Engineer: How does a small protein grip a surface where greasy side chains lie among charged ones, beside a flexible stretch of exposed backbone? That is the problem this lipoprotein poses.

The target sequence is MKWMLSICALLFLVTGCQSQHEEKQITKQDPAVPVMQQVQSEMKQQGFLKYKVQGSSVYIESTLQDFHLESTQLKKDEKAGYFTVYVDGKRAGNEYTAAFVVKHLSKGKHKMTVVINSRHPEYREKRETWDVFVT

The starting binder, an 80-residue miniprotein, is QISTREVLATEDEMKAAMPPEAFRRFYRKVEEVLRKGRSRLNFTYYHKGLEITFEGIVVPRDADGKLEFLMKQTIRDLPQ

In silico complex, binder last:
């Protein structure tokens, strides 16, 4: 029992030293392996969407279930369609994937709108409008 | 014993973050998800007594033809 506590204390000390050493050595040693950017927050829910602001970009995921993304003719009896994205009232484009990104937003407040383009009654012209803040 | 972080990663960063065999299985899962018209995936592999899980979304990029991954990474120490 006492020896197990000593092992835990040793691991704690090694971790602490490694953190200080890692800070300095990472700065000097690190072109060989790409470092993944750590993000600080979970995606936020906005109706049928989840989103996250990261840098000057907004990452958007559709949470629609059983909705097929189509780039072709839309039919009234199909749960299918695509998205049109607006930023500050201006059309940014169409999206045909379940997740997409809006890049190169200026710093400050932006009004986002995502419209479902579908002929199916459940989805026809549904939209989400919300604000994001780019810092 | 459990460590969780969220990351934004390129394909190359994901490739560098895991053993080659794990990356081949990961990318096959990514292709399957995209082929089904979805974006959300969950992938787990085991390495040196650890269980590593990535859960999140794949975001296609048209500009350079590469994928981005917004992922929650969970690392768990495995008992014997």
């Amino acid at each position: 029992m006492k020896w197990m506590l000593s092992i835990c204390a040793l691991l704690f000390l090694v971790t602490g030293c490694q953190s200080q050493h890692e800070e300095k050595q990472i700065t000097k040693q690190d072109p060989a392996v790409p470092v993944m950017q750590q993000v600080q927050s979970e995606m936020k829910q906005q109706g049928f969407l989840k989103y996250k602001v990261q840098g000057s970009s907004v990452y958007i995921e559709s949470t629609l279930q059983d909705f097929h993304l189509e780039s072709t003719q839309l039919k009234k009896d199909e749960k299918a369609g695509y998205f049109t994205v607006y930023v500050d009232g201006k059309r940014a484009g169409n999206e045909y994937t379940a997740a997409f990104v809006v890049k190169h937003l200026s710093k400050g407040k932006h009004k986002m709108t995502v419209v479902i383009n579908s002929r199916h009654p459940e989805y026809r012209e549904k939209r989400e409008t919300w604000d994001v803040f780019v810092t | 014993q459990i460590s969780t972080r969220e990351v934004l990663a390129t394909e190359d960063e994901m490739k560098a973050a895991m053993p080659p065999e794990a990356f081949r299985r990961f990318y096959r899962k990514v292709e399957e998800v995209l082929r089904k018209g979805r974006s959300r995936l969950n992938f787990t592999y085991y390495h040196k007594g650890l269980e590593i899980t990535f859960e999140g979304i794949v975001v296609p990029r048209d500009a350079d033809g590469k994928l981005e991954f917004l992922m929650k990474q969970t690392i768990r120490d495995l008992p014997q």

Analyst: Every structure and binding outcome here is computed, with nothing measured. The starting binder is our first reference, the design against which substitutions are compared until one improves on it.

Engineer: Do E13Q and V58I together give the target a stronger partner than the reference?

Analyst: No, an equivalent one is predicted. E13, in the binder's first helix, rests against target M36, which glutamine only grazes. Binder position 58, in the fourth strand, just brushes target A99 as either valine or isoleucine. Neither substitution is kept.

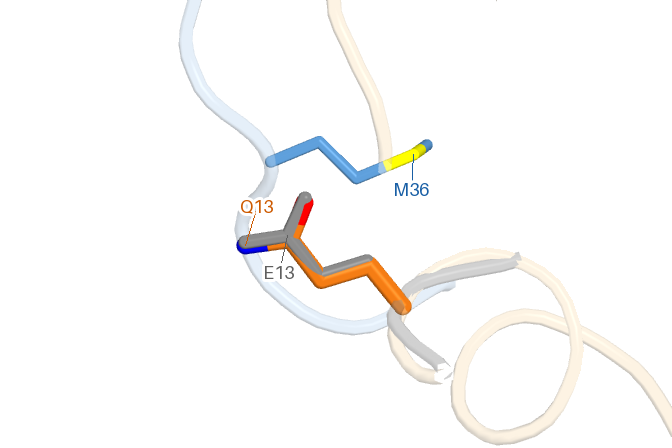
E13Q near target M36, with the old binder overlaid on the new pose; in close-ups, old side chains are gray, new ones orange and target residues blue. Dashes in these pictures mark polar contacts in a single prediction; some don't hold up in repeat predictions, and the text doesn't count them.

Engineer: Hypothetically, would R5I with V59F make binding worse or better?

Analyst: Neither, by prediction. In the binder's first strand, isoleucine settles against target Q38, which arginine hardly reached. In the fourth, phenylalanine meets the same target residues as valine: Y59, A99, F100 and V101. The pose shifts, apparently accommodating the ring without profit, and the reference stays.

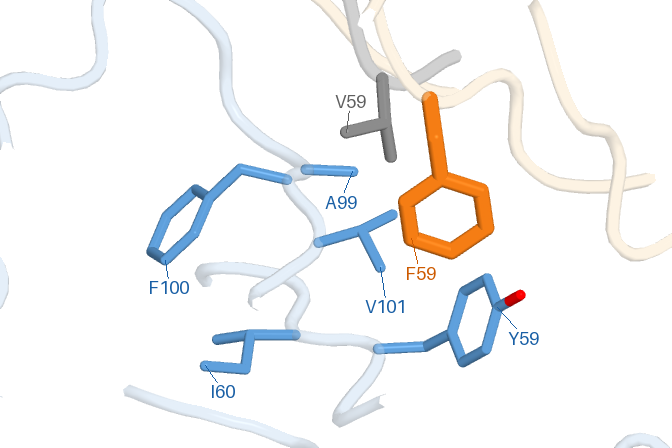
V59F beside target Y59, I60, A99, F100 and V101.

Engineer: Does V59S with L70D strengthen the binder's hold?

Analyst: No, predicted binding gets much weaker, and no reliable pose emerges. Binder V59 covered that largely hydrophobic patch, while L70, in the fifth strand, lay against target V39, M43 and K52. Polar replacements probably make these surfaces costly to bury, though the blame cannot be divided.

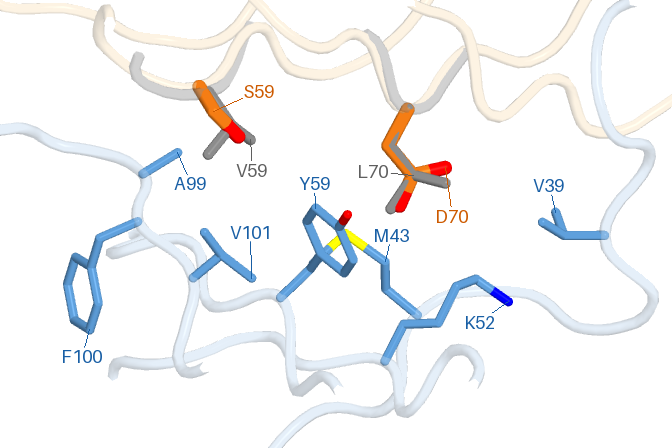
L70D and V59S overlaid on the earlier pose, with target V39, M43, K52, Y59, A99, F100 and V101.

Engineer: Does R38I cost us anything?

Analyst: No cost; predicted binding holds. This binder loop arginine only skims target A98, and isoleucine finds no lasting contact. The pose shifts, and neighboring binder S39 hydrogen-bonds to the backbone of target A98 and A99, without net benefit. We keep the reference.

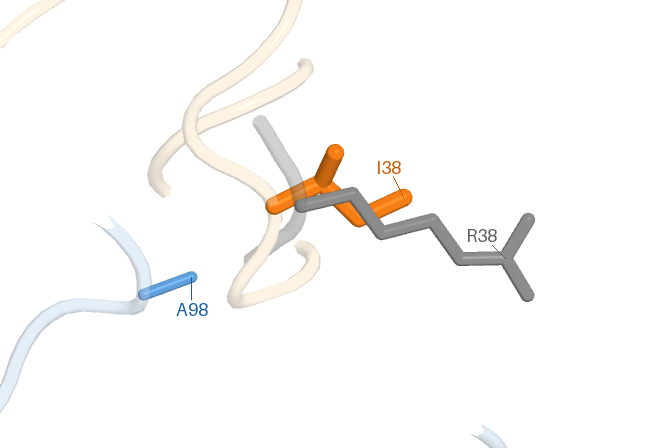
R38I near target A98.

Engineer: Would E68R hurt how the binder sticks?

Analyst: Yes, it's predicted to hurt badly. E68, in the binder's fifth strand, hydrogen-bonds to target Y59 and forms a salt bridge with target K103. Arginine still leans on the tyrosine but loses both polar interactions. Binder D62 takes up the lysine, yet a positive charge here is probably unwelcome.

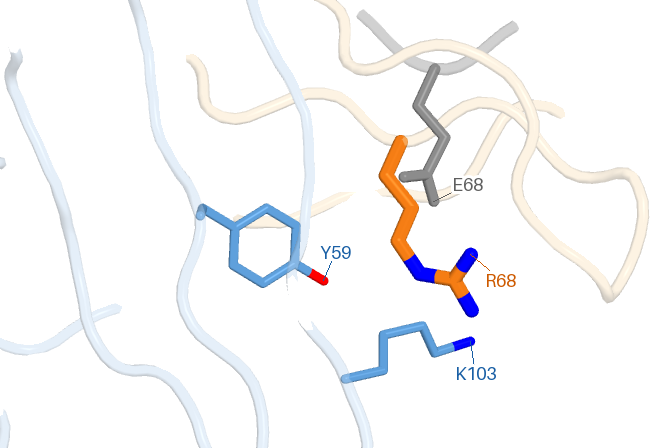
E68R with target Y59 and K103.

Engineer: Could E6F weaken the interaction?

Analyst: Unlikely; it should strengthen it, according to the prediction. Binder position 6 pairs its backbone with target V39 either way. Glutamate sat near the like-charged target E42, whereas phenylalanine lies across target V39, S41 and E42. Relieved repulsion and added packing plausibly explain the gain, which comes even though binder E68 loses its salt bridge. This becomes the reference.

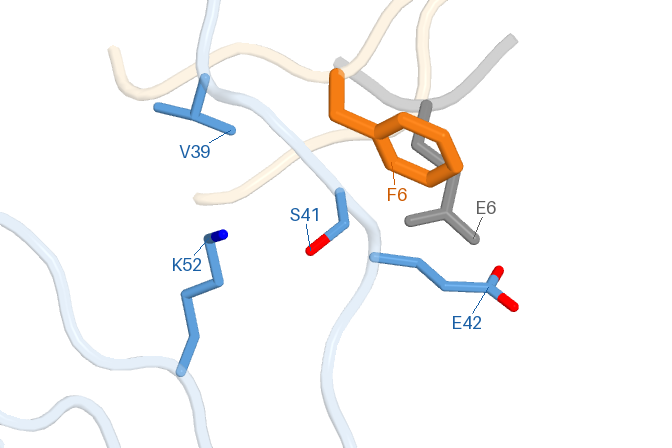
E6F among target V39, S41, E42 and K52.

Engineer: Do V58I and P60A give the target a stronger partner?

Analyst: No, a weaker one is predicted. Binder position 58 still only brushes target A99. In the same strand, alanine keeps proline's contact with target T97 and adds a backbone hydrogen bond to A99, while binder E68 regains its salt bridge. These contacts don't explain the decline.

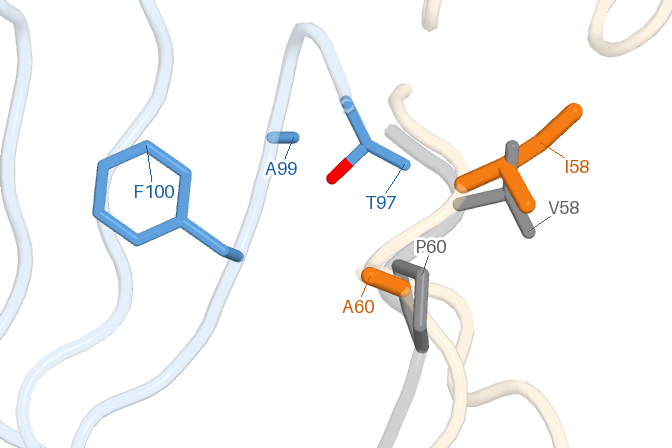
P60A and V58I with target T97, A99 and F100.

Engineer: Would I57V make binding worse or better?

Analyst: Much worse, in the prediction. The binder's loop isoleucine spans target M43 and E61. Valine, one carbon shorter, reaches only E61, and the pose shifts. That extra reach may help seat the binder in this arrangement.

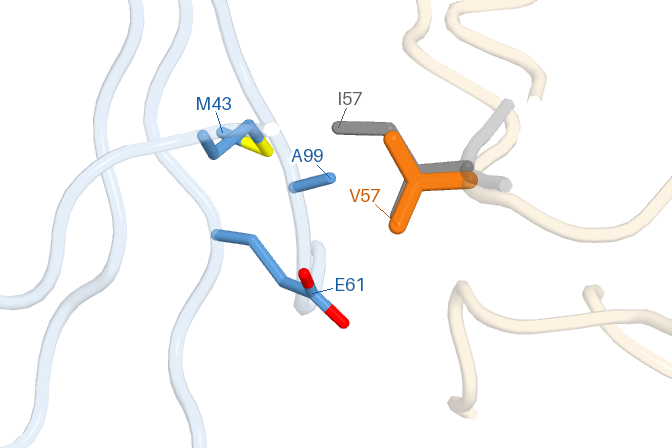
I57V near target M43, E61 and A99.

Engineer: Does P60A alone strengthen the hold?

Analyst: No, predicted binding gets weaker. Alanine touches target T97 as proline did, and binder E68 again recovers target K103, so the contacts offer no explanation. P60A is evidently enough to account for the decline seen when it was paired with V58I.

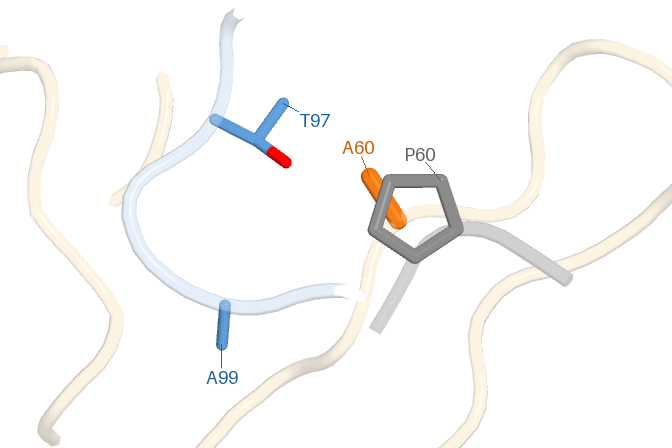
P60A beside target T97 and A99.

Engineer: Does L50K with P60A cost us anything?

Analyst: No, it gains predicted binding. In the binder's third strand, L50 hardly reached target D30, while lysine lies along target A32 and V33, presumably using its hydrocarbon stem. The pose shifts: binder A60 now meets target A99 and F100 instead of T97, and binder S39 hydrogen-bonds to target E61.

Since P60A alone is unfavorable, the gain seems to need L50K, but whether lysine suffices by itself is untested. Both substitutions join E6F in the new reference.

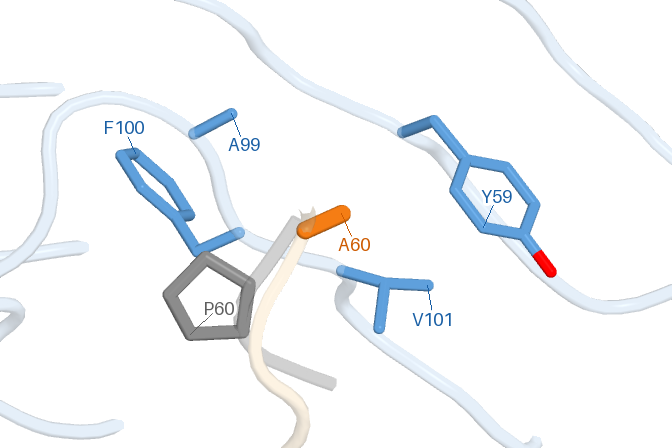
P60A with target Y59, A99, F100 and V101, the old binder overlaid on the new pose.

Engineer: Would D62W hurt how it sticks?

Analyst: Yes, it's predicted to hurt. In this reference, D62 in the binder's fourth strand forms a salt bridge with target K103. Tryptophan gives that up and merely grazes target A92, N94 and E95. Its bulk apparently finds nothing to replace the charge pair.

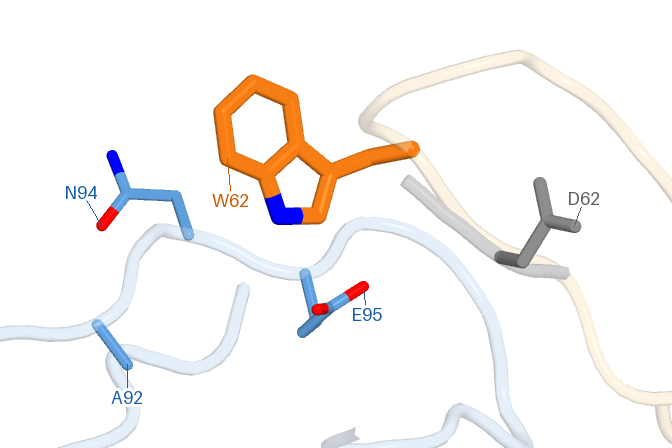
D62W near target A92, N94 and E95, the old binder overlaid on the new pose.

Engineer: Could I52Y with V59I weaken the interaction?

Analyst: Yes, the prediction is that it does. Binder I52, in the third strand, rests on target P34, and tyrosine makes no steady contact. Binder V59 now only skims target A99; isoleucine regains the patch of target Y59, A99, F100 and V101 as the pose shifts. Losing P34 may outweigh that, but neither substitution is isolated.

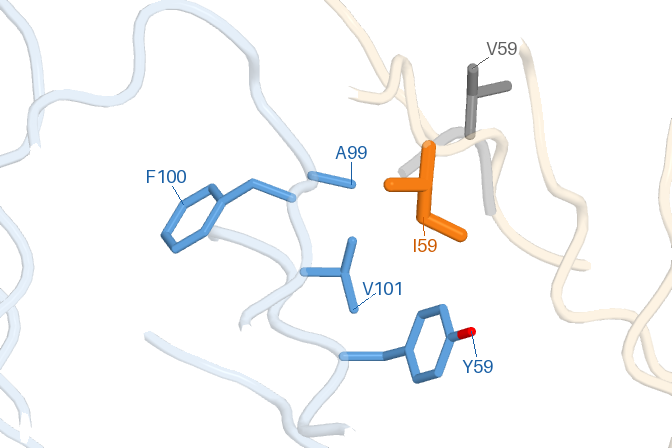
V59I against target Y59, A99, F100 and V101.

Engineer: Does D62E give the target a stronger partner?

Analyst: No, a far weaker one is predicted. The charge is unchanged, but the longer side chain loses target K103 and ends up near the negative target E95. The pose shifts, and binder S39 loses its hydrogen bond to target E61. Taken with the tryptophan result, this suggests that both charge and length matter.

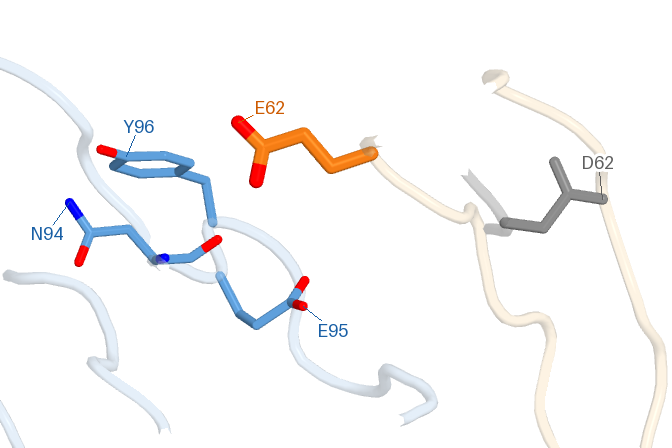
D62E near target N94, E95 and Y96, the old binder overlaid on the new pose.

Engineer: Would E68F make binding worse or better?

Analyst: Neither, by prediction, so the reference stands. Phenylalanine gives up the hydrogen bond to target Y59 and the salt bridge to K103, but lies against target Y59 and V101. Binder K50 also gains a salt bridge with target D30. Those gains may compensate, which suggests that arginine's trouble here involved its charge as well as the lost bonds.

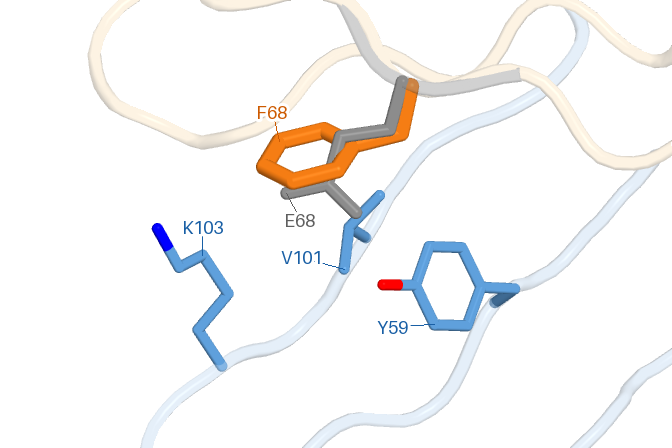
E68F with target Y59, V101 and K103.

Engineer: Does H47D with V58I strengthen the hold?

Analyst: No, predicted binding stays roughly where it was. Binder H47, in the second strand, touches target A32, while aspartate has no stable partner. At binder position 58, now against target E61, isoleucine also reaches M43. The loss and gain may cancel, or both may be minor. Neither is carried forward.

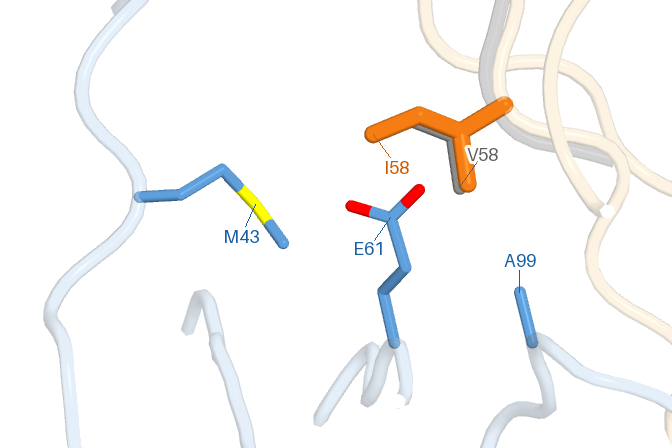
V58I beside target M43, E61 and A99.

Engineer: Does A9I cost us anything?

Analyst: Yes, a great deal of predicted binding is lost. Alanine in the binder's first strand sits against target M36. Isoleucine does too, but binder M14 loses that methionine, and binder S39 and R40 no longer rest against target E61. A branched side chain probably crowds this spot and disturbs its surroundings.

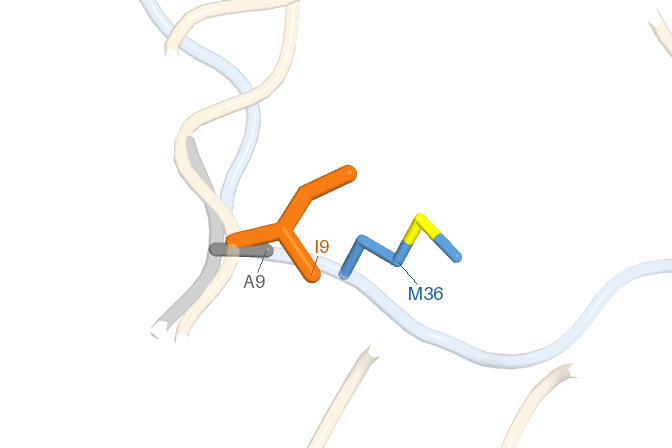
A9I against target M36.

Engineer: Would F6Y with A60E hurt how it sticks?

Analyst: Yes, it's predicted to hurt considerably. Tyrosine keeps the backbone bond to target V39 and the contacts with V39 and S41, adding E42. Glutamate abandons alanine's place against target A99 and F100, only grazing T97, and the pose shifts. A charge at that nonpolar patch is the likelier culprit, though tyrosine cannot be cleared.

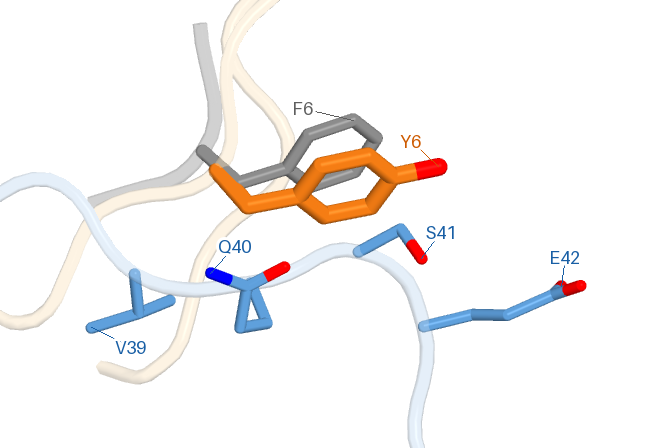
F6Y along target V39, Q40, S41 and E42.

Engineer: Could V7I with L70W weaken the interaction?

Analyst: Yes, a large weakening is predicted. Binder V7 touches target M36 and Q37, and isoleucine retains only M36. At binder position 70, tryptophan keeps target Y59 but trades K52 for M43. Elsewhere, binder I52 leaves target P34 and binder F54 leaves M36. Added bulk may unsettle the fit, through either substitution or both.

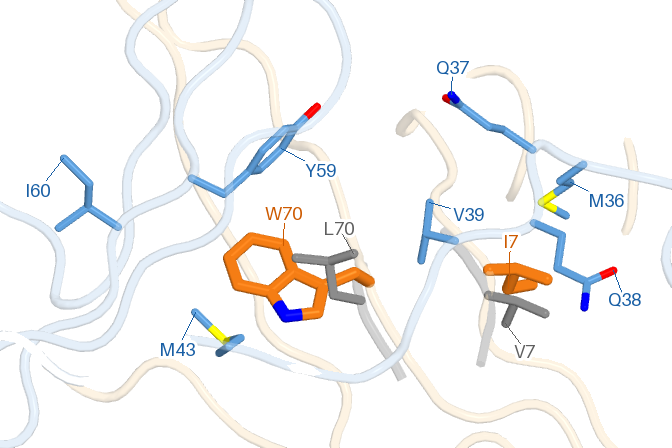
V7I and L70W with target M36, Q37, Q38, V39, M43, Y59 and I60.

Engineer: Does A9V give the target a stronger partner?

Analyst: No, a weaker one is predicted, though the drop is smaller than with isoleucine. Valine loses steady contact with target M36, and binder M14 again lets go of that residue. Both branched replacements point to a site with room for little more than a methyl group.

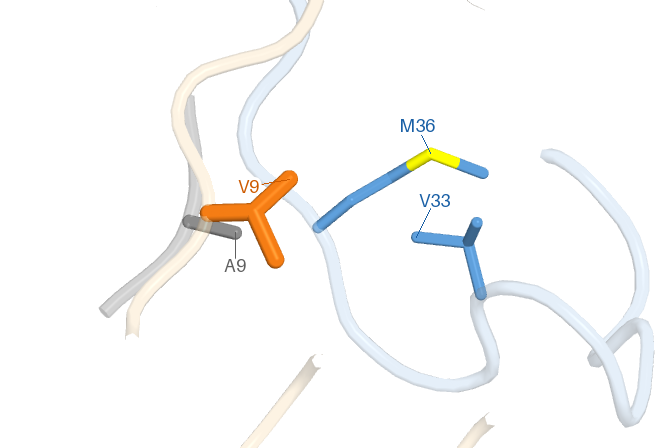
A9V near target V33 and M36.

Engineer: Which design comes out best overall?

Analyst: The one carrying E6F, L50K and P60A, with a confidently modelled interface and far better predicted binding than the start.

Its sequence is QISTRFVLATEDEMKAAMPPEAFRRFYRKVEEVLRKGRSRLNFTYYHKGKEITFEGIVVARDADGKLEFLMKQTIRDLPQ

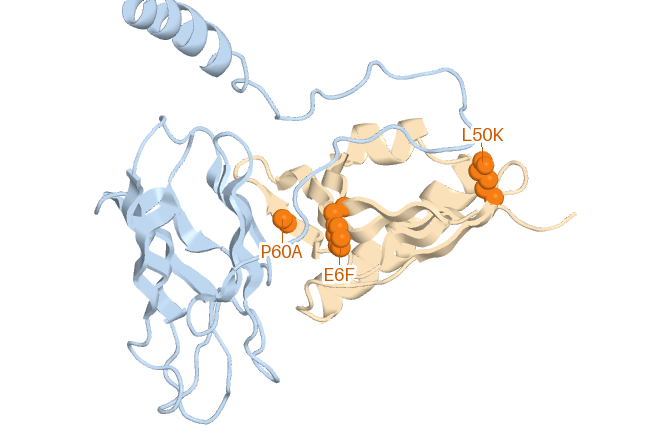
The final complex, with the target pale blue, the binder pale orange and the side chains that differ from the start as orange spheres.

Engineer: What does this target want from a binder?

Analyst: The predictions favor backbone pairing surrounded by closely fitted side chains. Binder F6 and L8 hydrogen-bond to the backbone of target V39 and Q37, and binder R61 to that of target A99 and V101. Position 6 does better with phenylalanine than with an acid near target E42.

Target M36 is enclosed by binder V7, A9, M14, F54 and M71, with alanine preferred at 9. Binder K50 and I52 cover the target from A32 to P34, and binder L70 lies against target K52 and Y59. Binder A60 suits target A99 and F100, but is favored only alongside K50.

Among polar contacts, binder S39 and R40 engage target E61, and target K103 favors a short acid at binder position 62. Binder position 68 accepts glutamate or phenylalanine.

The predictions argue against branching at binder position 9, shortening I57, lengthening D62 or putting a positive charge at 68. Less certainly, because those substitutions came in pairs, they also disfavor an acid at 60, tyrosine at 52, polar residues at 59 and 70, and extra bulk at 7 and 70.